Mutations in an antibody Fv modelled against a melibiose operon regulatory protein

A serine near the start of a helix is the most distinctive residue of this site, offering a small polar group beside a patch of nonpolar side chains. The target is the melibiose operon regulatory protein of Terrisporobacter petrolearius, or possibly one domain of it. All structures and changes in binding described here are computed, and none is measured in the laboratory.

Target sequence: MVEIFKDEYGVTLSEYVGNLRLEEAKRLLSDTNDEIIDIAYSIGFGGLSSFYRFFKNSTGLSPAAYRKEHRE

Starting Fv: VH: EVQLVQSGAEVKKPGESLKISCKGSGYNFTKYFIGWVRQMPGEGLEWLGIIDTGDSYTKYSPSFQGQVTISVDKSINTAYLHWSSLKASDTAMYFCARELYEEDDDDIMFVAMDPWGQGTLVTVSS VL: EIQMTQSPSTLSASVGDRVTITCRASQSVGIWLAWYQQKPGKAPKLLIYKTSTLQSGVPSRFSASGSGTEFTLTISGLQPDDFATYYCQQLSNSTLAFGQGTKVEIK

Co-folded model of the target and the binder:
């Protein structure tokens, strides 16, 4: 499954799902005032620690810092 | 009412295993962290570690790393402190408490411990 | 690892006194400091968080101030219920350390 997906789409299934979560997280952080823990839940994270690690690794910023820089 | 209720007092021998519990009620358990604190007889408070109850991410005090295990069963809103092999020097009162946090510009910042469980006295003697 | 040192270790006082307890950090903790009260055989009770914010239900005779490396807890008009041990805790990093405690005793 993972190998077949990579051959077809140029990324692993895990990478594809991670990219969708990242884009939705960015949208919710910039477009809403939702609590960050609730954003984490809404995109499939079980807790705040895992979401912070994911988001920092992906963007170089904490979710709170991203929101501050990208708020409308 | 927000409460943390801990398991009862324990009397053990060196080398035995032990798991004590801390059950939360009256709030959304998985939205917060649980911290564990040791107080040796007649002494002050020592922070042992914390767990994110939502995803089981755990951080230990360097002084206690490898000596205890912190875990959670979120299906029953319960955190645990576990020894695989008790020592006499583990004799102490053990508290759990909810770790409160705020989201700062750079990171999650812990704010305070509130509320606290009632404590579990662990006595280890040969 | 940030070390927290309280002074004095023990303090004798009378009802009505103004009592001040100091907590010093080995490096800056910003504003991320809490104060707790503990009576014998009981769990600690949160008094103050973020340096100076009074927890709900805590009497207004308790106040606190400070920043960085030096913090104080003040009890203005000490009451019989205030004879206890007080702890500071830094929460600025991942090793949420406590001070060693200050016991406030009746004179």
């Amino acid at each position: 499954m993972v190998e077949i997906f990579k051959d077809e789409y140029g990324v692993t299934l895990s990478e594809y799902v991670g990219n969708l979560r990242l884009e939705e997280a960015k949208r919710l952080l910039s477009d809403t005032n939702d609590e960050i823990i609730d954003i984490a839940y809404s995109i499939g994270f079980g807790g705040l620690s895992s979401f912070y690690r994911f988001f920092k690794n992906s963007t170089g910023l904490s979710p709170a810092a991203y929101r501050k820089e990208h708020r409308e | 009412e927000v409460q943390l209720v801990q398991s009862g007092a324990e009397v053990k021998k060196p080398g035995e295993s032990l798991k004590i519990s801390c059950k939360g009620s009256g709030y959304n358990f998985t939205k917060y962290f649980i911290g564990w604190v040791r107080q040796m007889p007649g002494e002050g408070l020592e922070w042992l570690g914390i767990i994110d109850t939502g995803d089981s991410y755990t951080k230990y005090s360097p002084s206690f790393q490898g000596q205890v295990t912190i875990s959670v069963d979120k299906s029953i809103n319960t955190a645990y402190l576990h020894w695989s092999s008790l020592k006499a020097s583990d004799t102490a009162m053990y508290f759990c408490a909810r770790e409160l946090y705020e989201e700062d510009d750079d990171d999650i910042m812990f704010v305070a411990m509130d509320p606290w469980g009632q404590g579990t006295l662990v006595t280890v003697s040969s | 690892e940030i070390q927290m040192t309280q002074s004095p270790s023990t303090l004798s006082a009378s009802v009505g006194d103004r009592v001040t307890i100091t907590c010093r950090a080995s490096q800056s903790v910003g504003i991320w400091l809490a104060w707790y009260q503990q009576k014998p055989g009981k769990a600690p009770k949160l008094l103050i968080y973020k340096t100076s914010t009074l927890q709900s239900g805590v009497p207004s005779r308790f106040s606190a101030s400070g920043s960085g490396t030096e913090f104080t807890l003040t009890i203005s008009g000490l009451q019989p219920d205030d004879f206890a041990t007080y702890y500071c805790q830094q929460l600025s990093n991942s090793t949420l350390a406590f001070g060693q405690g200050t016991k406030v005793e009746i004179k």

Numbering is sequential along each chain, and antibody residues are marked VH or VL. The serine, target S49, meets CDR-H2. CDR-H1 lies against target I37, D38 and Y41, while the acidic CDR-H3 covers target I36, L48 and Y52 and reaches target K56 and K68. Each design is made from the running best and compared with it.

Design 1. VH T53A removes a hydroxyl and a methyl group from a CDR-H2 residue with no steady target contact. Predicted affinity is essentially unchanged. The alanine makes no contact either, although nearby VH D55 gains a hydrogen bond to the backbone of target S49. The starting design remains the running best.

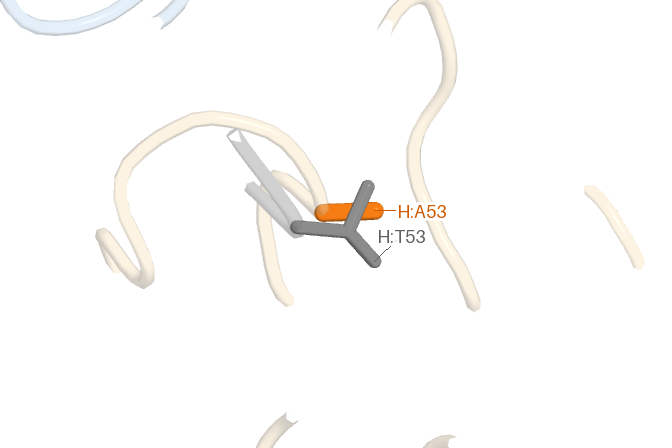
VH T53A is shown with no target residue in range; close-ups colour the old side chain gray, the new one orange and target residues blue. In every panel, a dashed line is a polar contact in that particular model; some don't hold up in repeat predictions, and the text doesn't count them.

Design 2. VH N28S in CDR-H1 and VL N93G in CDR-L3 replace two asparagines, neither in steady contact with the target. The pair is expected to enhance affinity, and both are carried forward. The new residues also stay clear of the target, so contacts do not explain the gain, and neither mutation can be credited alone.

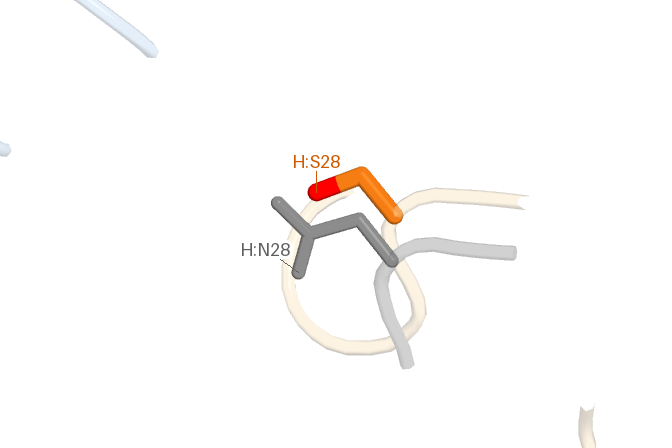
VH N28S is shown, with no target residue close enough to draw.

Design 3. VH D52Y and VH D104Y exchange two aspartates for tyrosines. VH D52, in CDR-H2, hydrogen bonds to the backbone of target L48 and S49 and to the S49 side chain, whereas VH D104, in CDR-H3, only grazes target S62 and A64. A large reduction in affinity is expected, and no reliable binding mode emerges. The likelier cause is position 52, where a bulky ring would struggle to reproduce the hydrogen bonds, but the mutations are not separated here.

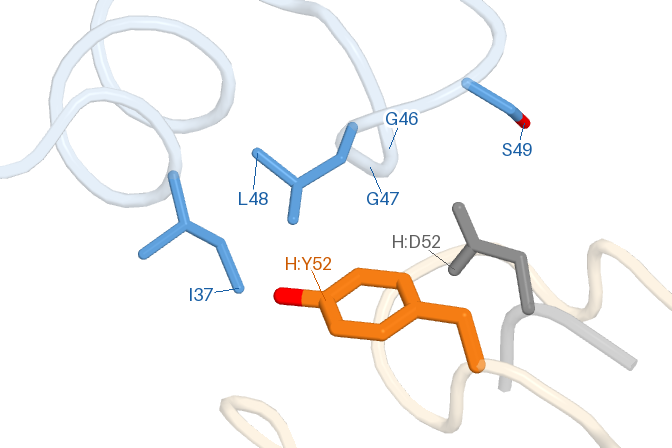
VH D52Y is shown with target I37, G46, G47, L48 and S49.

Design 4. VH K31N is combined with VH D107P. The CDR-H1 lysine rests against target I37 and Y41 and forms a salt bridge with target D38, and the CDR-H3 aspartate pairs with target K56. This design is expected to reduce affinity sharply, and its placement on the target is uncertain. Neither replacement can form a salt bridge, and proline also restricts the backbone; any of these changes could contribute.

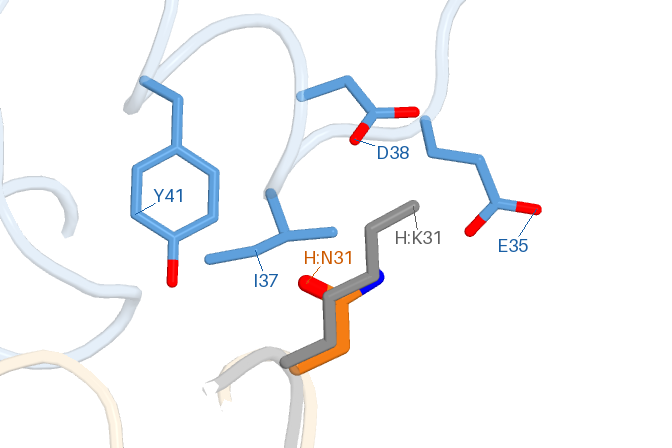
VH K31N is shown with target E35, I37, D38 and Y41.

Design 5. VH E103L replaces a CDR-H3 glutamate that lies against target I36 and Y52. Enhanced affinity is expected, and this design becomes the running best. The leucine keeps both contacts and reaches target L48, while VH D55 now packs against target S50. A hydrocarbon side chain probably suits this largely nonpolar patch because it covers the surface without drawing a charge out of water.

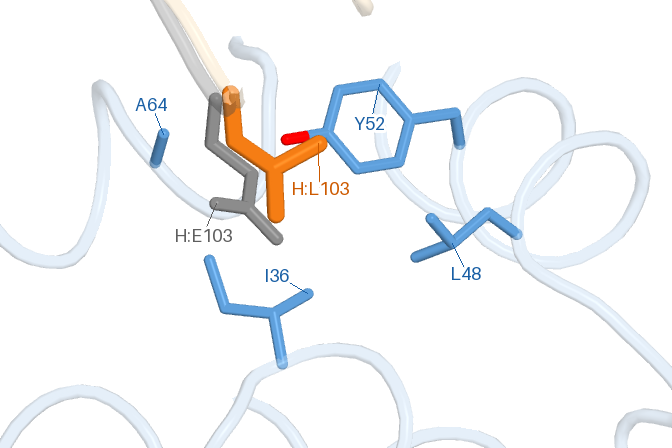
VH E103L is shown with target I36, L48, Y52 and A64.

Design 6. VH E99L, at the base of CDR-H3, is paired with VL L91N in CDR-L3. Neither original residue holds a steady target contact. The combination is expected to leave affinity about where it is, and it is not adopted. Neither new residue engages the target, and the result cannot distinguish two neutral mutations from two that cancel.

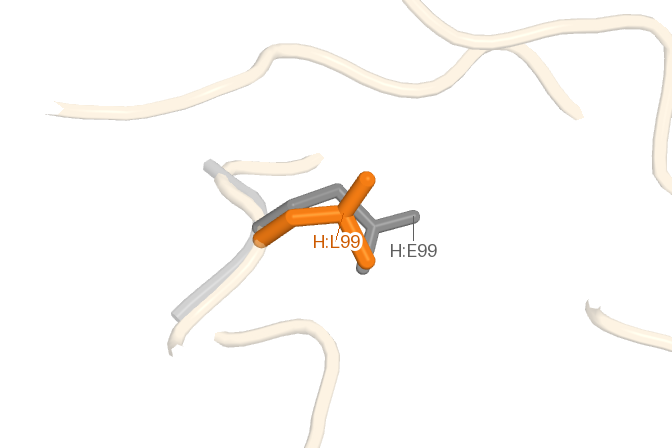
VH E99L is shown, with no target residue within drawing range.

Design 7. VH Y101F and VH D105N both alter CDR-H3. The tyrosine packs against target L48, while the aspartate forms a salt bridge with target K68 and hydrogen bonds through its backbone to target S62. Together they are expected to reduce affinity. The phenylalanine retains the packing and the asparagine the backbone bond, but the salt bridge disappears. That loss is a plausible cause, although the missing tyrosine hydroxyl may also matter.

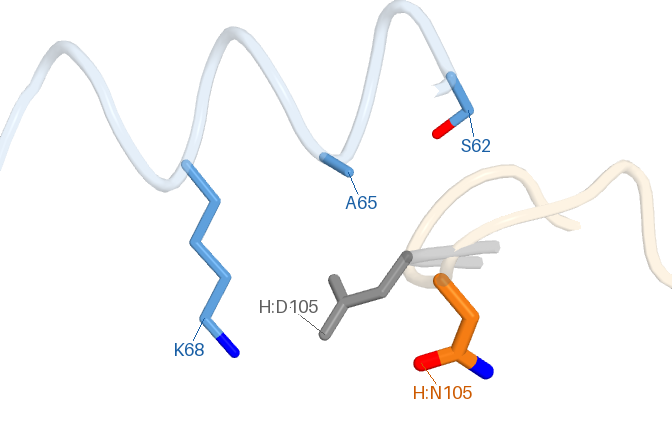
VH D105N is shown with target S62, A65 and K68.

Design 8. VH I108V removes one carbon from a CDR-H3 side chain that touches target L48 and Y52. Affinity is expected to fall. The valine still meets Y52 but loses L48, and new packing between VH D105 and target K68 does not make up the difference. This position appears to need enough reach to span both nonpolar partners.

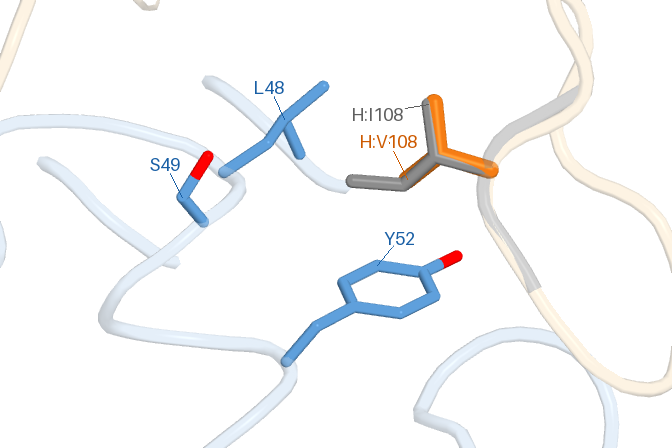
VH I108V is shown with target L48, S49 and Y52.

Design 9. VH L103D and VH I108F change two residues that both contact target L48 and Y52, with the leucine also touching target I36. No appreciable change in affinity is expected, and the running best stands. The aspartate keeps I36 and hydrogen bonds to Y52, while the phenylalanine spans L48 and Y52. Elsewhere, the VH D104 backbone gains a hydrogen bond to target S62, and VH D55 loses its bond to the target S49 backbone and its packing on target S50. These gains and losses may balance, but the separate effects are unknown.

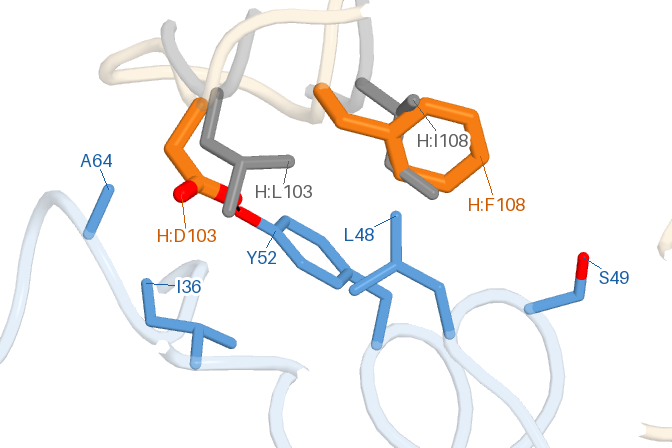
VH L103D and VH I108F are shown with target I36, L48, S49, Y52 and A64.

Design 10. VH E99L is now made alone, replacing the CDR-H3 glutamate that has no steady target contact. The mutation is expected to enhance affinity and joins the running best. Contacts offer no explanation, since the leucine makes none and VH D55 loses a hydrogen bond to the target S49 backbone. An indirect effect on the loop is possible, and the comparison suggests that VL L91N offsets the benefit in design 6.

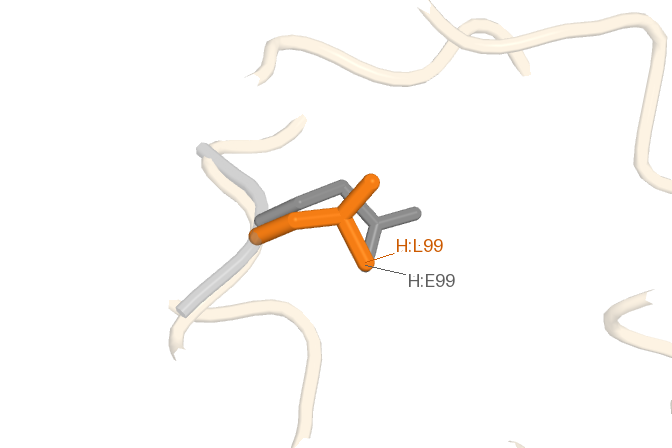
VH E99L is shown, again with no target residue near enough to draw.

Design 11. VH L103A shortens the leucine, which in the running best packs against target I36 and Y52. The expected reduction in affinity is large. The alanine only brushes target I36, Y52 and A64, which suggests that nonpolar character is insufficient without the length to reach this patch.

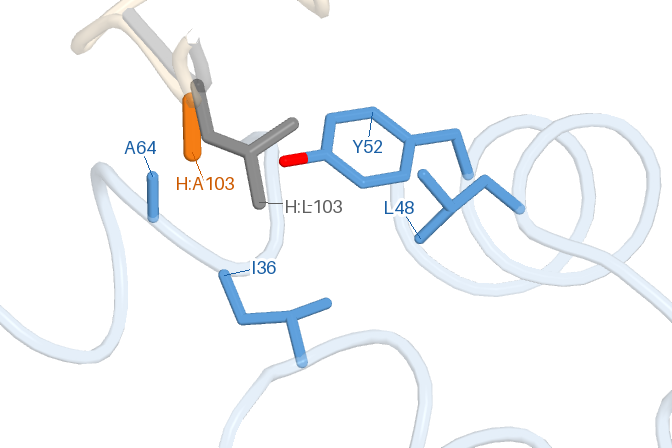
VH L103A is shown with target I36, L48, Y52 and A64.

Design 12. VH F33W enlarges a CDR-H1 ring that has only marginal contact with target S49. It is expected to reduce affinity. The tryptophan touches S49 just as lightly, so target contacts do not account for the decline; the larger ring may disturb neighbouring antibody residues.

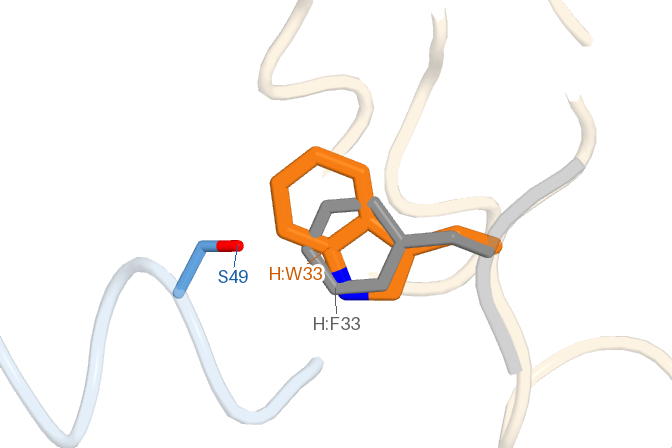
VH F33W is shown with target S49.

Design 13. VH D55Q is made together with VH D105M. In CDR-H2, VH D55 lies against target G46, G47 and S50 and hydrogen bonds to the backbone and side chain of S50. VH D105 packs against and forms a salt bridge with target K68, and its backbone bonds to target S62 and A65. Much weaker binding is predicted, with no dependable placement of the Fv. Two well-connected carboxylates are removed at once, so either or both could be responsible.

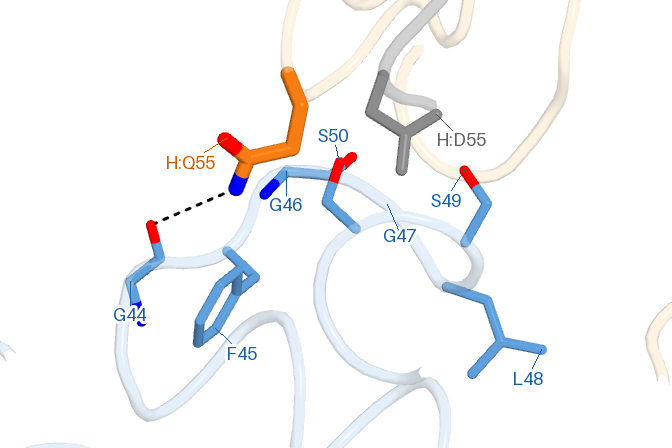
VH D55Q is shown with target residues G44 through S50.

Design 14. VH L103E restores the original glutamate in place of the leucine lying on target I36 and Y52. The reversal is expected to reduce affinity, in agreement with design 5. The glutamate touches I36 and hydrogen bonds to its backbone, but leaves Y52 and sits against target E35; VH D55 also loses contact with target G46. Lost packing and repulsion from E35 are likely costs. The shorter aspartate of design 9, accompanied by VH I108F, shows no such clash of charges.

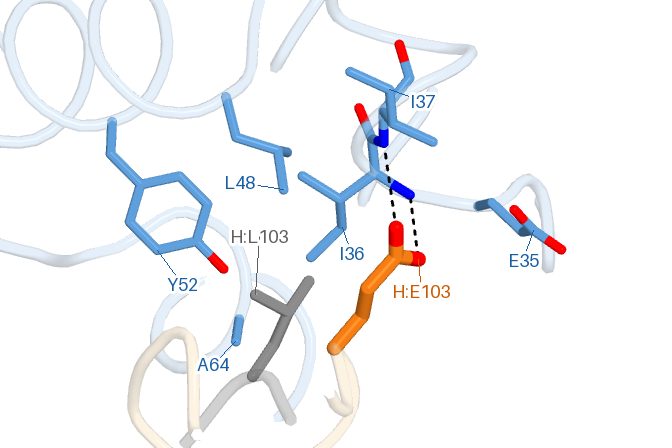
VH L103E is shown with target E35, I36, I37, L48, Y52 and A64.

Design 15. VH D52L accompanies VH I108F. The aspartate hydrogen bonds to target L48 and S49, and the isoleucine packs against target L48 and Y52. Predicted affinity drops steeply, and the complex cannot be modelled with confidence. Because the phenylalanine is accommodated in design 9, suspicion falls on the leucine, whose side chain cannot accept hydrogen bonds.

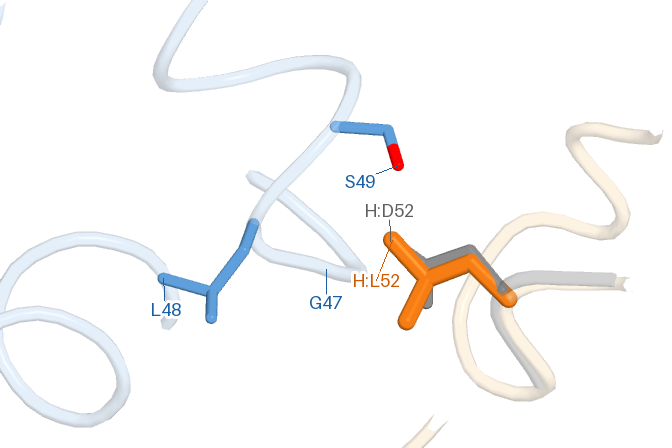
VH D52L, overlaid on the earlier design's pose, is shown with target G47, L48 and S49.

Design 16. VH D52N alone replaces the carboxylate bonded to target L48 and S49 with an amide of similar size. This mutation is expected to reduce affinity greatly, and no reliable binding mode is found. Backbone NH groups at the start of a helix favor a negatively charged acceptor, whereas asparagine is neutral and trades one acceptor for a donor. A need for the carboxylate would also fit designs 3 and 15.

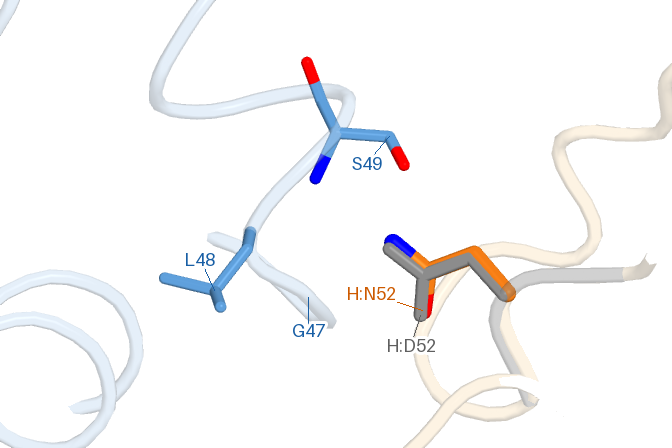
VH D52N, placed on the earlier design's pose, is shown with target G47, L48 and S49.

Design 17. VH D107Y replaces the CDR-H3 aspartate that forms a salt bridge with target K56. A large loss of affinity is expected. The tyrosine gives up the salt bridge and makes only glancing contact with target Y52. The charge pair therefore seems important, and its removal may also contribute to the result of design 4.

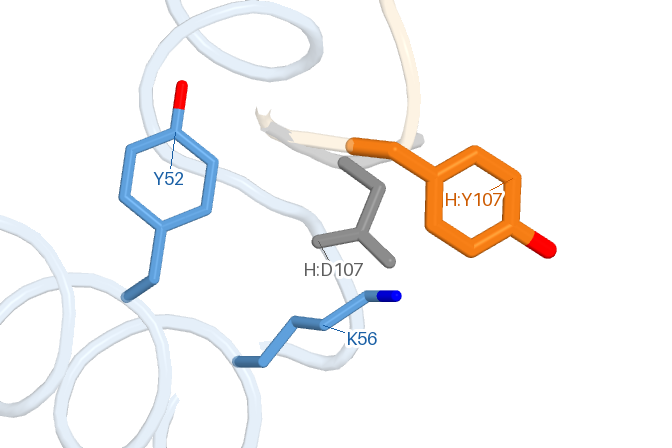
VH D107Y is shown with target Y52 and K56.

The best overall is design 10, which carries VH N28S, VH E99L, VH E103L and VL N93G. It is expected to enhance affinity greatly over the starting Fv, and its modelled interface is moderately confident.

Final Fv: VH: EVQLVQSGAEVKKPGESLKISCKGSGYSFTKYFIGWVRQMPGEGLEWLGIIDTGDSYTKYSPSFQGQVTISVDKSINTAYLHWSSLKASDTAMYFCARLLYELDDDDIMFVAMDPWGQGTLVTVSS VL: EIQMTQSPSTLSASVGDRVTITCRASQSVGIWLAWYQQKPGKAPKLLIYKTSTLQSGVPSRFSASGSGTEFTLTISGLQPDDFATYYCQQLSGSTLAFGQGTKVEIK

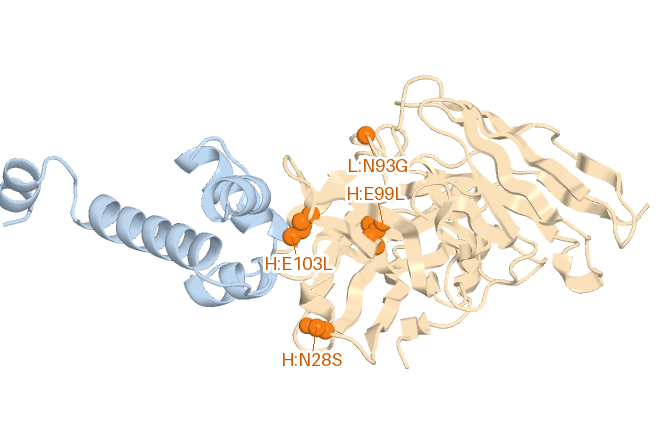
The final complex is shown with the target in pale blue, the Fv in pale orange and the side chains that differ from the start as orange spheres.

Against this target, the predictions favor a nonpolar contact flanked by well-placed carboxylates, all supplied by VH. Single mutations support aspartate at VH 52, facing target L48 and S49, and at VH 107, facing target K56. The patch of target I36, L48 and Y52 favors side chains long enough to cover it, with leucine at VH 103 and isoleucine at VH 108; aspartate and phenylalanine together are a comparable alternative. VH D55 at target S50, VH D105 at target K68 and VH K31 at target D38 appear worth keeping, although each is changed only alongside another mutation. Away from direct contact, leucine at VH 99 and the pair VH N28S and VL N93G are favored for reasons the contacts do not reveal. The predictions argue against neutralizing the interface aspartates, trimming the nonpolar side chains at VH 103 and 108, placing glutamate beside target E35, or enlarging VH F33 to tryptophan.